The surface covered by this 70-residue minibinder belongs to an acetyltransferase from Actinomycetes. It runs from a helix near the target's N-terminus, across loops bearing aromatic and other nonpolar side chains, to a strand whose backbone is open to hydrogen bonding.

Target sequence: MSNGQLYLSSDPEITAASIAGKSLAQRINRLDFAELDQRNELLTQLLGTFGEGSTVVPDIKVDYGFNVHLGRNVFVNFDSVFLDVCPIILGDNCQIGPRAQFLAPLHPVENHELRAAGWEYGAPITVGDNVWFGGGVTVCAGVTIGANTVVGAGSVVTKDLPAGVLAVGSPARVIREL

Starting binder: SIREVFEEFKKELEKLPLDLEQANKRQALYIRWTRAVKANSPPAERTEWIRLYMQLVKENPGVLLRKRPQ

Predicted starting complex, target first:
Amino acid sequence: MSNGQLYLSSDPEITAASIAGKSLAQRINRLDFAELDQRNELLTQLLGTFGEGSTVVPDIKVDYGFNVHLGRNVFVNFDSVFLDVCPIILGDNCQIGPRAQFLAPLHPVENHELRAAGWEYGAPITVGDNVWFGGGVTVCAGVTIGANTVVGAGSVVTKDLPAGVLAVGSPARVIREL
Amino acid sequence: SIREVFEEFKKELEKLPLDLEQANKRQALYIRWTRAVKANSPPAERTEWIRLYMQLVKENPGVLLRKRPQ
């Protein structure tokens, strides 16, 4: 073991982790739909946590996979995207409509030079228990969505949502308590 | 305990300055430890690991700064 140059290099290790996650997602996506046991085995390998009773309907796209955490009895419909540069956490019993996007990365807004040089930030995403997303929901970086909340189809969630509400729109707004 | 493991991770992370030149080293450290936690810990401990990390990130957003990999 050298003084860290070979074993602490971030670029080869980061690249390998990203390729491993993306390649495993590709394997999941190529399975015959009837191969449910194999799909669940590969999802367990891909995701940081794949809770008992949960289902992910392919396709699934990730940055790494290991930063995605699904609780128990979570249902994720077709064509989900988890840009999991940092944790993305869904609580138990969530129902996630198709084409959901969890966008944990951020890029510098004001500093044009850092953005052009490829620098980025991340902010975790947390979704509470028993949340329902309609289709086409986008969740921005750093958002927390409280338990029992419903997010209407096509919504873009840019800020935290409290528990037990119905929120819709782009940007999403609370329209009533549930 | 997983809290003790997290404190060891935090000490290793603090050895890496919060500057742009060290950003990818910080991400690699997090990846390495998180994979080890996944490999060696039951789900409840993995959940606690994530909670502790998210608290660290909330208190220190600069730890998430990195250069996008090729």

At the start, the binder's second helix lay against target Ile14, Phe66 and Trp119, and its third helix covered target His69, Pro87, Ile89 and Pro124. A short strand near its C-terminus paired with target Glu120. All structures and outcomes here were computed, and none was measured. Each mutant was built on the best design so far and compared with it.

## Lys38→Gln

Against the target, the Lys38→Gln mutant was predicted to perform on par with the starting design. From the second helix, the lysine had hydrogen-bonded to the backbone of target Thr44, Gln45 and Leu47. Glutamine kept only the bond to Leu47, which suggests that the charge and the fuller network were dispensable. Lysine stayed.

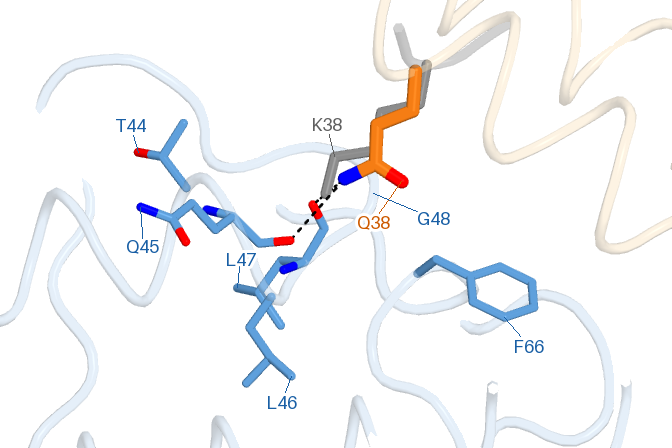
Lys38→Gln, with the old side chain in gray, the new one in orange, and target residues including Thr44, Gln45 and Leu47 in blue. Throughout, dashed lines are the polar contacts of just the one model drawn; the description keeps to bonds found in a majority of the models.

## Lys67→Pro

With Lys67→Pro, modelled binding stayed put. Lysine, in the binder's strand, had only grazed target Ala117, Gly118 and Trp119, whereas proline rested against Trp119. Proline rings often sit well on aromatic faces, but this contact brought no evident advantage, and the mutation was set aside.

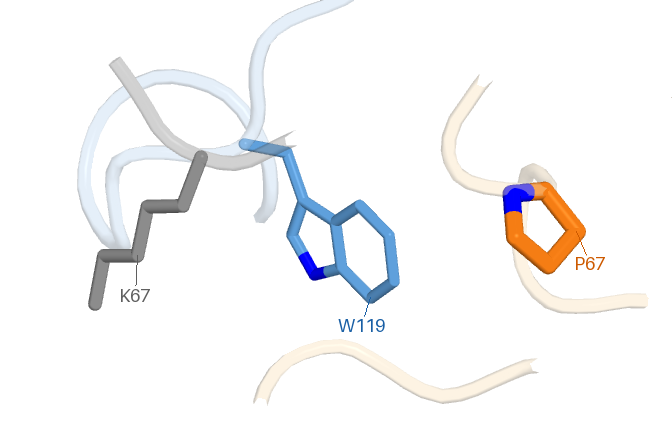
Lys67→Pro beside target Trp119, with the old binder laid onto the new pose.

## Arg68→Glu

As far as predicted binding went, Arg68→Glu was neutral. This loop arginine had leaned on target Glu120 and shared a backbone hydrogen bond with target Gly118. Glutamate held no lasting contact, so those interactions apparently contributed little. The change was not kept.

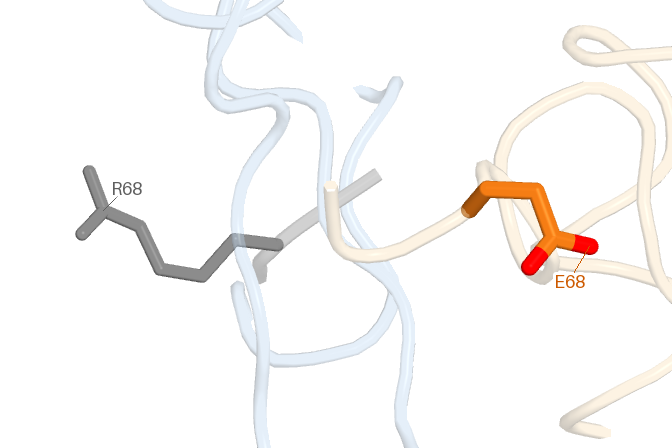
Arg68→Glu, with the old binder laid onto the new pose and no target residue near enough to draw.

## Leu65→Met

The Leu65→Met mutant was computed to match the starting design. Leucine, in the strand, had touched target Tyr121, and the longer methionine reached target Trp119 as well. Either hydrophobic side chain seemed to suit this aromatic patch, and leucine remained.

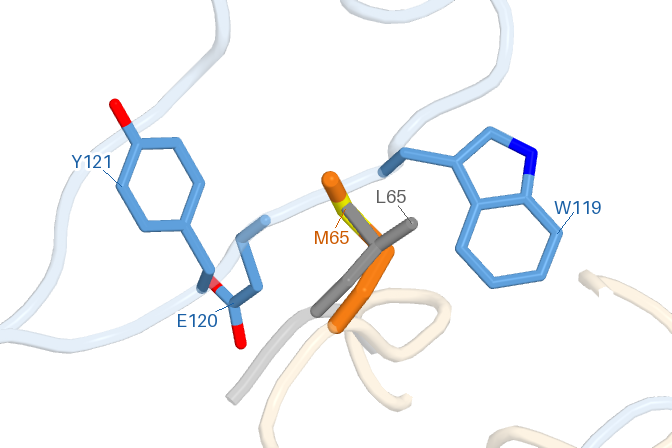
Leu65→Met next to target Trp119, Glu120 and Tyr121.

## Leu64→Lys

Predicted binding held steady with Leu64→Lys. In the loop just before the strand, leucine had sat against target Cys86 and Gly122, while lysine merely brushed that area. The leucine's packing therefore seemed to offer little net benefit, though lysine was not adopted.

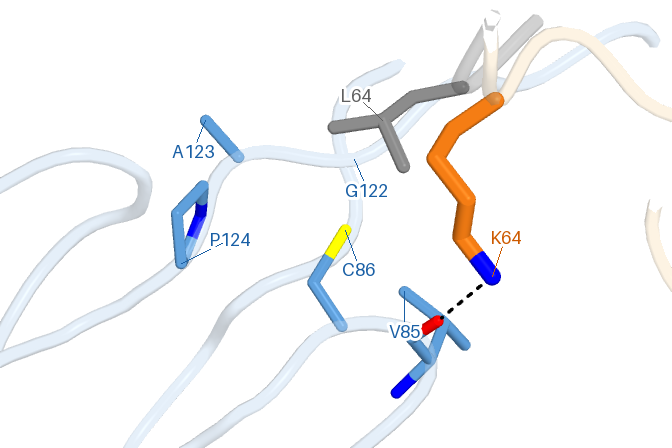
Leu64→Lys near target Val85, Cys86 and Gly122.

## Ala28→His

For binding, Ala28→His was predicted to be detrimental. Alanine, on the second helix, had lain against target Ile14. The mutant could not be placed reliably on the target, so there were no trustworthy new contacts to interpret. A histidine ring may simply be too large where the two helices meet. Alanine was retained.

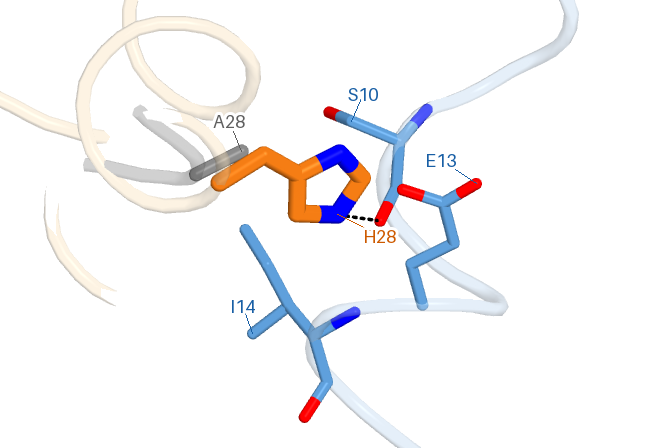
Ala28→His with target Ser10, Glu13 and Ile14.

## Ile50→Ala

Against the target, the Ile50→Ala mutant was predicted to perform far better than the starting design, and it became the best design so far. This third-helix position touched target His69 and Pro87 both before and after, but its surroundings changed. Binder Thr47 gained a hydrogen bond to target Thr49, binder Arg51 met target Ile89, and binder Leu64 met target Tyr121, while binder Val57 left target Pro124.

A plausible reading is that the branched isoleucine was too bulky for the helix to seat well. Alanine also favors helical structure, which may have helped.

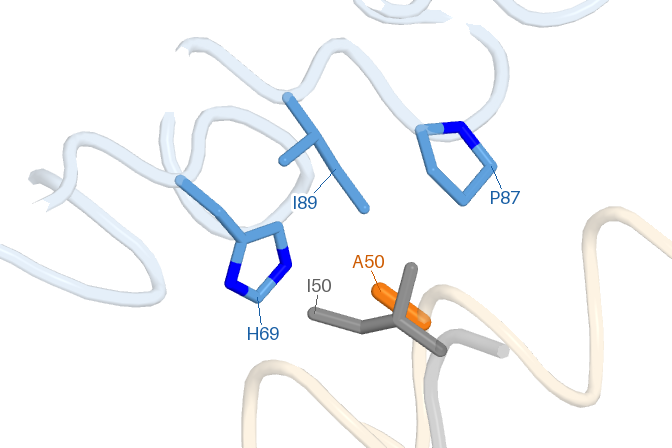
Ile50→Ala facing target His69, Pro87 and Ile89.

## Leu64→Gly

With Leu64→Gly, computed binding stayed about where it was. The leucine's packing against target Cys86, Tyr121 and Gly122 gave way to glancing contacts. Elsewhere, binder Pro69 picked up target Ile14, and binder Ile31 lost target Tyr64. The loop again seemed able to do without its leucine, but glycine was not carried forward.

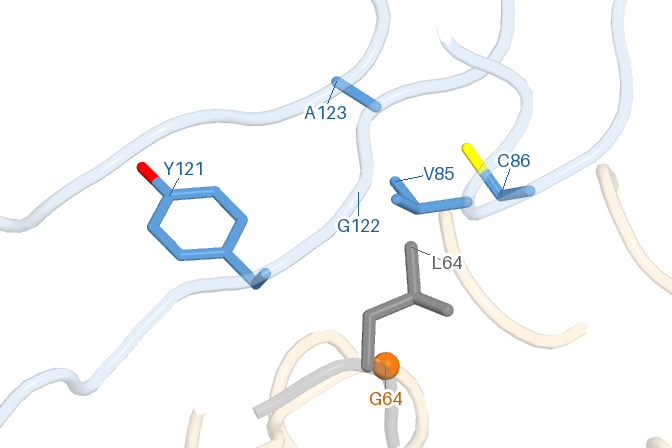
Leu64→Gly near target Cys86, Tyr121 and Gly122.

## Met54→Ser + Arg66→Met

In terms of predicted binding, Met54→Ser + Arg66→Met was beneficial, and both mutations were carried forward. On the third helix, methionine had spanned target Pro87, Ile89 and Pro124, whereas serine touched only Pro124. In the strand, Met66 gave up the arginine's salt bridge to target Glu120 but preserved the packing and backbone hydrogen bond there.

Binder Ala50 now reached target Ile89, and binder Asn24 and Pro69 engaged target Asp11, the asparagine through a hydrogen bond. Binder Ile31 lost target Tyr64. Less bulk on the third helix may have eased the fit, but neither mutation was tested alone, so neither can take the credit.

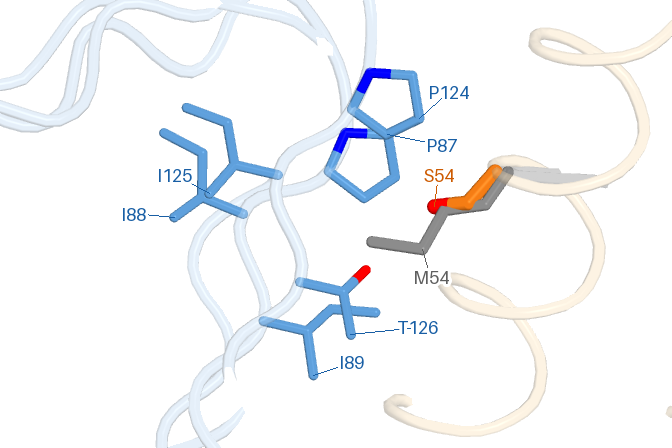
Met54→Ser with target Pro87, Ile89 and Pro124.

## Arg51→Ile

The Arg51→Ile mutant was modelled as performing on par with the best design so far. The long arginine had extended from the third helix to lie on target Ile89, which the shorter isoleucine hardly reached. A more hydrophobic side chain presumably offers little if it falls short of its partner. Arginine stayed.

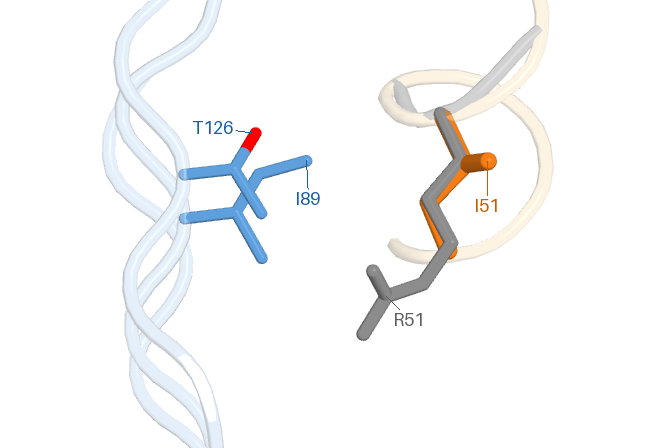
Arg51→Ile beside target Ile89 and Thr126.

## Asn24→His + Pro43→Val

Predicted binding went down with Asn24→His + Pro43→Val, and the pair was dropped. On the second helix, asparagine had hydrogen-bonded to target Asp11 and touched target Ile14, while histidine only rested on Asp11. On the third helix, valine firmed up the proline's faint contact with target Thr49.

Binder Ile31 regained target Tyr64, but binder Arg51 and Pro69 lost target Ile89 and Asp11, respectively. Losing the asparagine's contacts could explain the decline, although replacing a rigid proline could also have contributed.

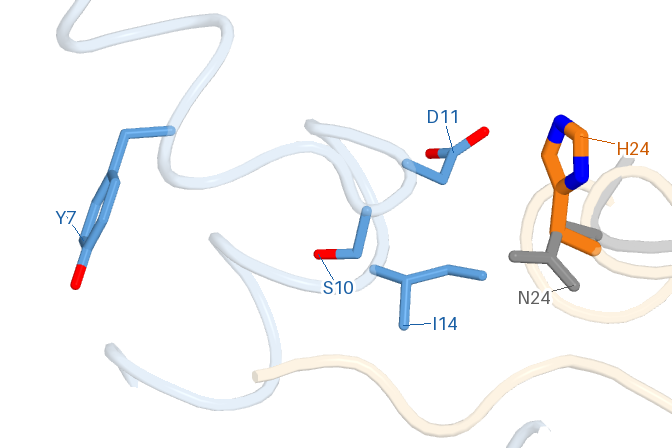
Asn24→His among target Tyr7, Ser10, Asp11 and Ile14.

## Leu64→Tyr

As far as computed binding went, Leu64→Tyr was neutral. Tyrosine kept the leucine's contacts with target Cys86, Tyr121 and Gly122, added Val85 and Glu120, and hydrogen-bonded to the latter. The contacts alone did not explain why this wider footprint brought no gain. The mutation was left behind.

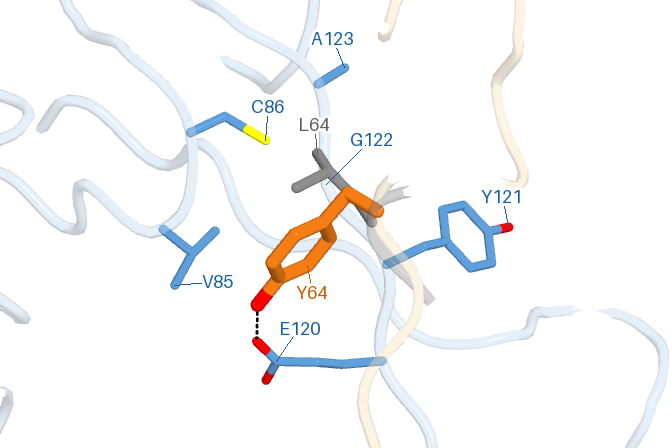
Leu64→Tyr with target Val85, Cys86, Glu120 and Tyr121.

## Ala50→Tyr

Against the target, the Ala50→Tyr mutant was predicted to perform far worse than the best design so far. Alanine had nestled against target His69, Pro87 and Ile89. Tyrosine left His69, spread onto target Gly48 and Asn67, and hydrogen-bonded to the backbone of target Phe66.

Around it, binder Thr47 switched its hydrogen bond from target Thr49 to His69, binder Arg51 lost target Ile89, and even binder Asn24 changed hydrogen-bond partners. Together with the isoleucine result, this suggests that bulk here disturbs the seating of the helix, whatever contacts the side chain makes for itself. Alanine was kept.

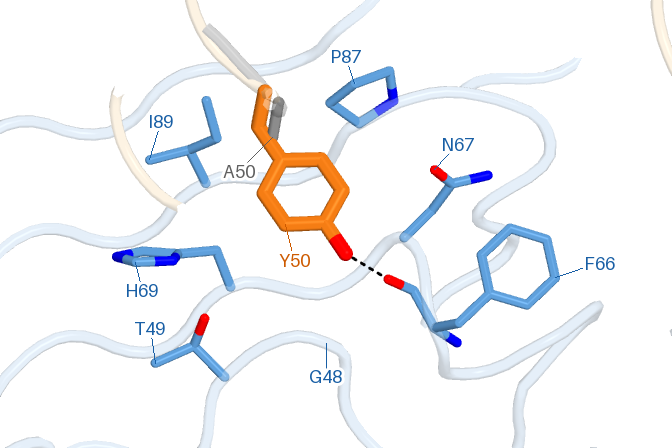
Ala50→Tyr amid target Gly48, Phe66, Asn67, His69, Pro87 and Ile89.

## Lys67→Ile

With Lys67→Ile, expected binding was essentially unchanged. Lysine by now lay against target Trp119, and isoleucine added target Leu8, Ser9 and Ser10. Meanwhile, binder Asn24 traded its hydrogen bond with target Asp11 for one to the Ser9 backbone, and binder Pro69 lost Asp11. Gains and losses may have cancelled, and lysine remained.

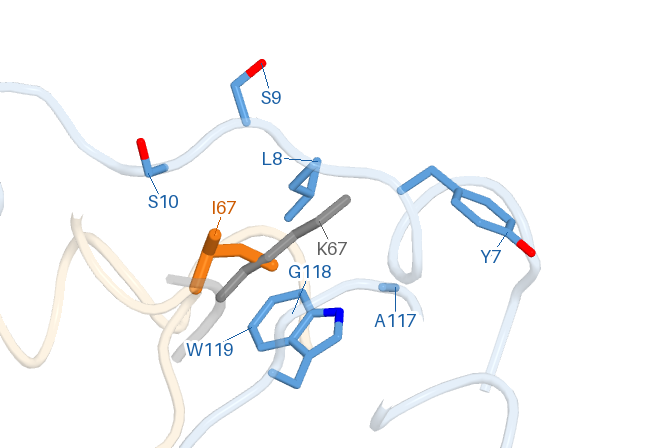
Lys67→Ile near target Leu8, Ser9, Ser10 and Trp119.

## Leu64→Ala

For binding, Leu64→Ala was computed to be beneficial, and it joined the best design so far. Alanine gave up the leucine's contacts with target Cys86 and Tyr121, stayed against target Gly122, and formed a backbone-to-backbone hydrogen bond with it. Binder Val57 took up target Cys86 and binder Ala28 met target Ser10, while binder Gln27 left target Ile14.

A small side chain may have let the backbones approach in a way that leucine, lysine and tyrosine did not. Glycine, tried on an earlier design, was perhaps too flexible to hold that arrangement.

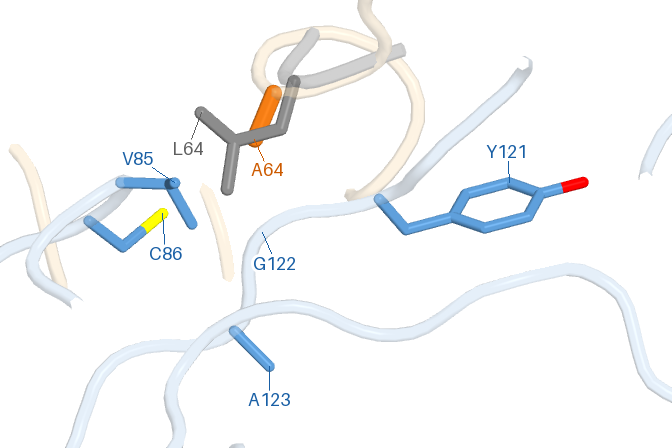
Leu64→Ala beside target Cys86, Tyr121 and Gly122.

## Thr34→Val

The Thr34→Val mutant was predicted to do about as well as the best design so far. Both of these similarly shaped side chains reached from the second helix to target Phe66, suggesting that the threonine hydroxyl mattered little. A few contacts slipped elsewhere, including binder Ala50 with target Ile89, and threonine was retained.

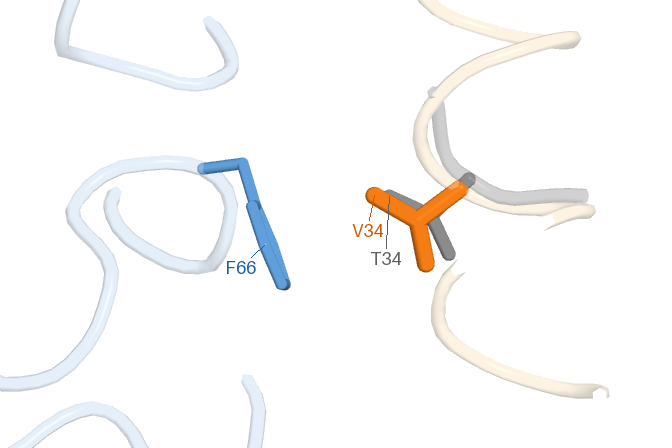
Thr34→Val against target Phe66.

## What this target wants

The best design overall carried Ile50→Ala + Met54→Ser + Leu64→Ala + Arg66→Met. It was predicted to bind far better than the starting design, with a confidently modelled interface.

Final binder: SIREVFEEFKKELEKLPLDLEQANKRQALYIRWTRAVKANSPPAERTEWARLYSQLVKENPGVALMKRPQ

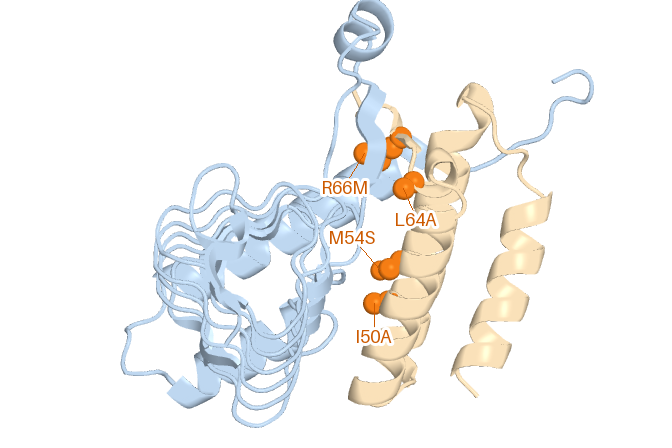
The whole final complex, with the target in pale blue, the binder in pale orange, and side chains that differ from the start as orange spheres.

The predictions most strongly favored a small side chain at binder position 50, opposite target His69, Pro87 and Ile89. They also favored alanine at binder position 64, where the backbone bonded to target Gly122 and extended the pairing between binder residue 66 and target Glu120. Binder Ser54 and Met66 were favored as a pair, even at the cost of a salt bridge.

On the second helix, the favored design had hydrophobic Leu20 and Ala23 against target Trp119, Ile31 against target Ile14 and Phe66, and Arg32 in a salt bridge with target Glu13, though none of these was varied. Binder position 34 accepted threonine or valine, and the substitutions tried at 38, 51, 65, 67 and 68 made little predicted difference.

The things to avoid were isoleucine or tyrosine at binder position 50, histidine at 28, and His24 combined with Val43. Extra side-chain contacts alone did not reliably help. On this surface, the predictions favored compact residues at the points of close approach, which appeared to let the binder's helices and backbone settle against the target.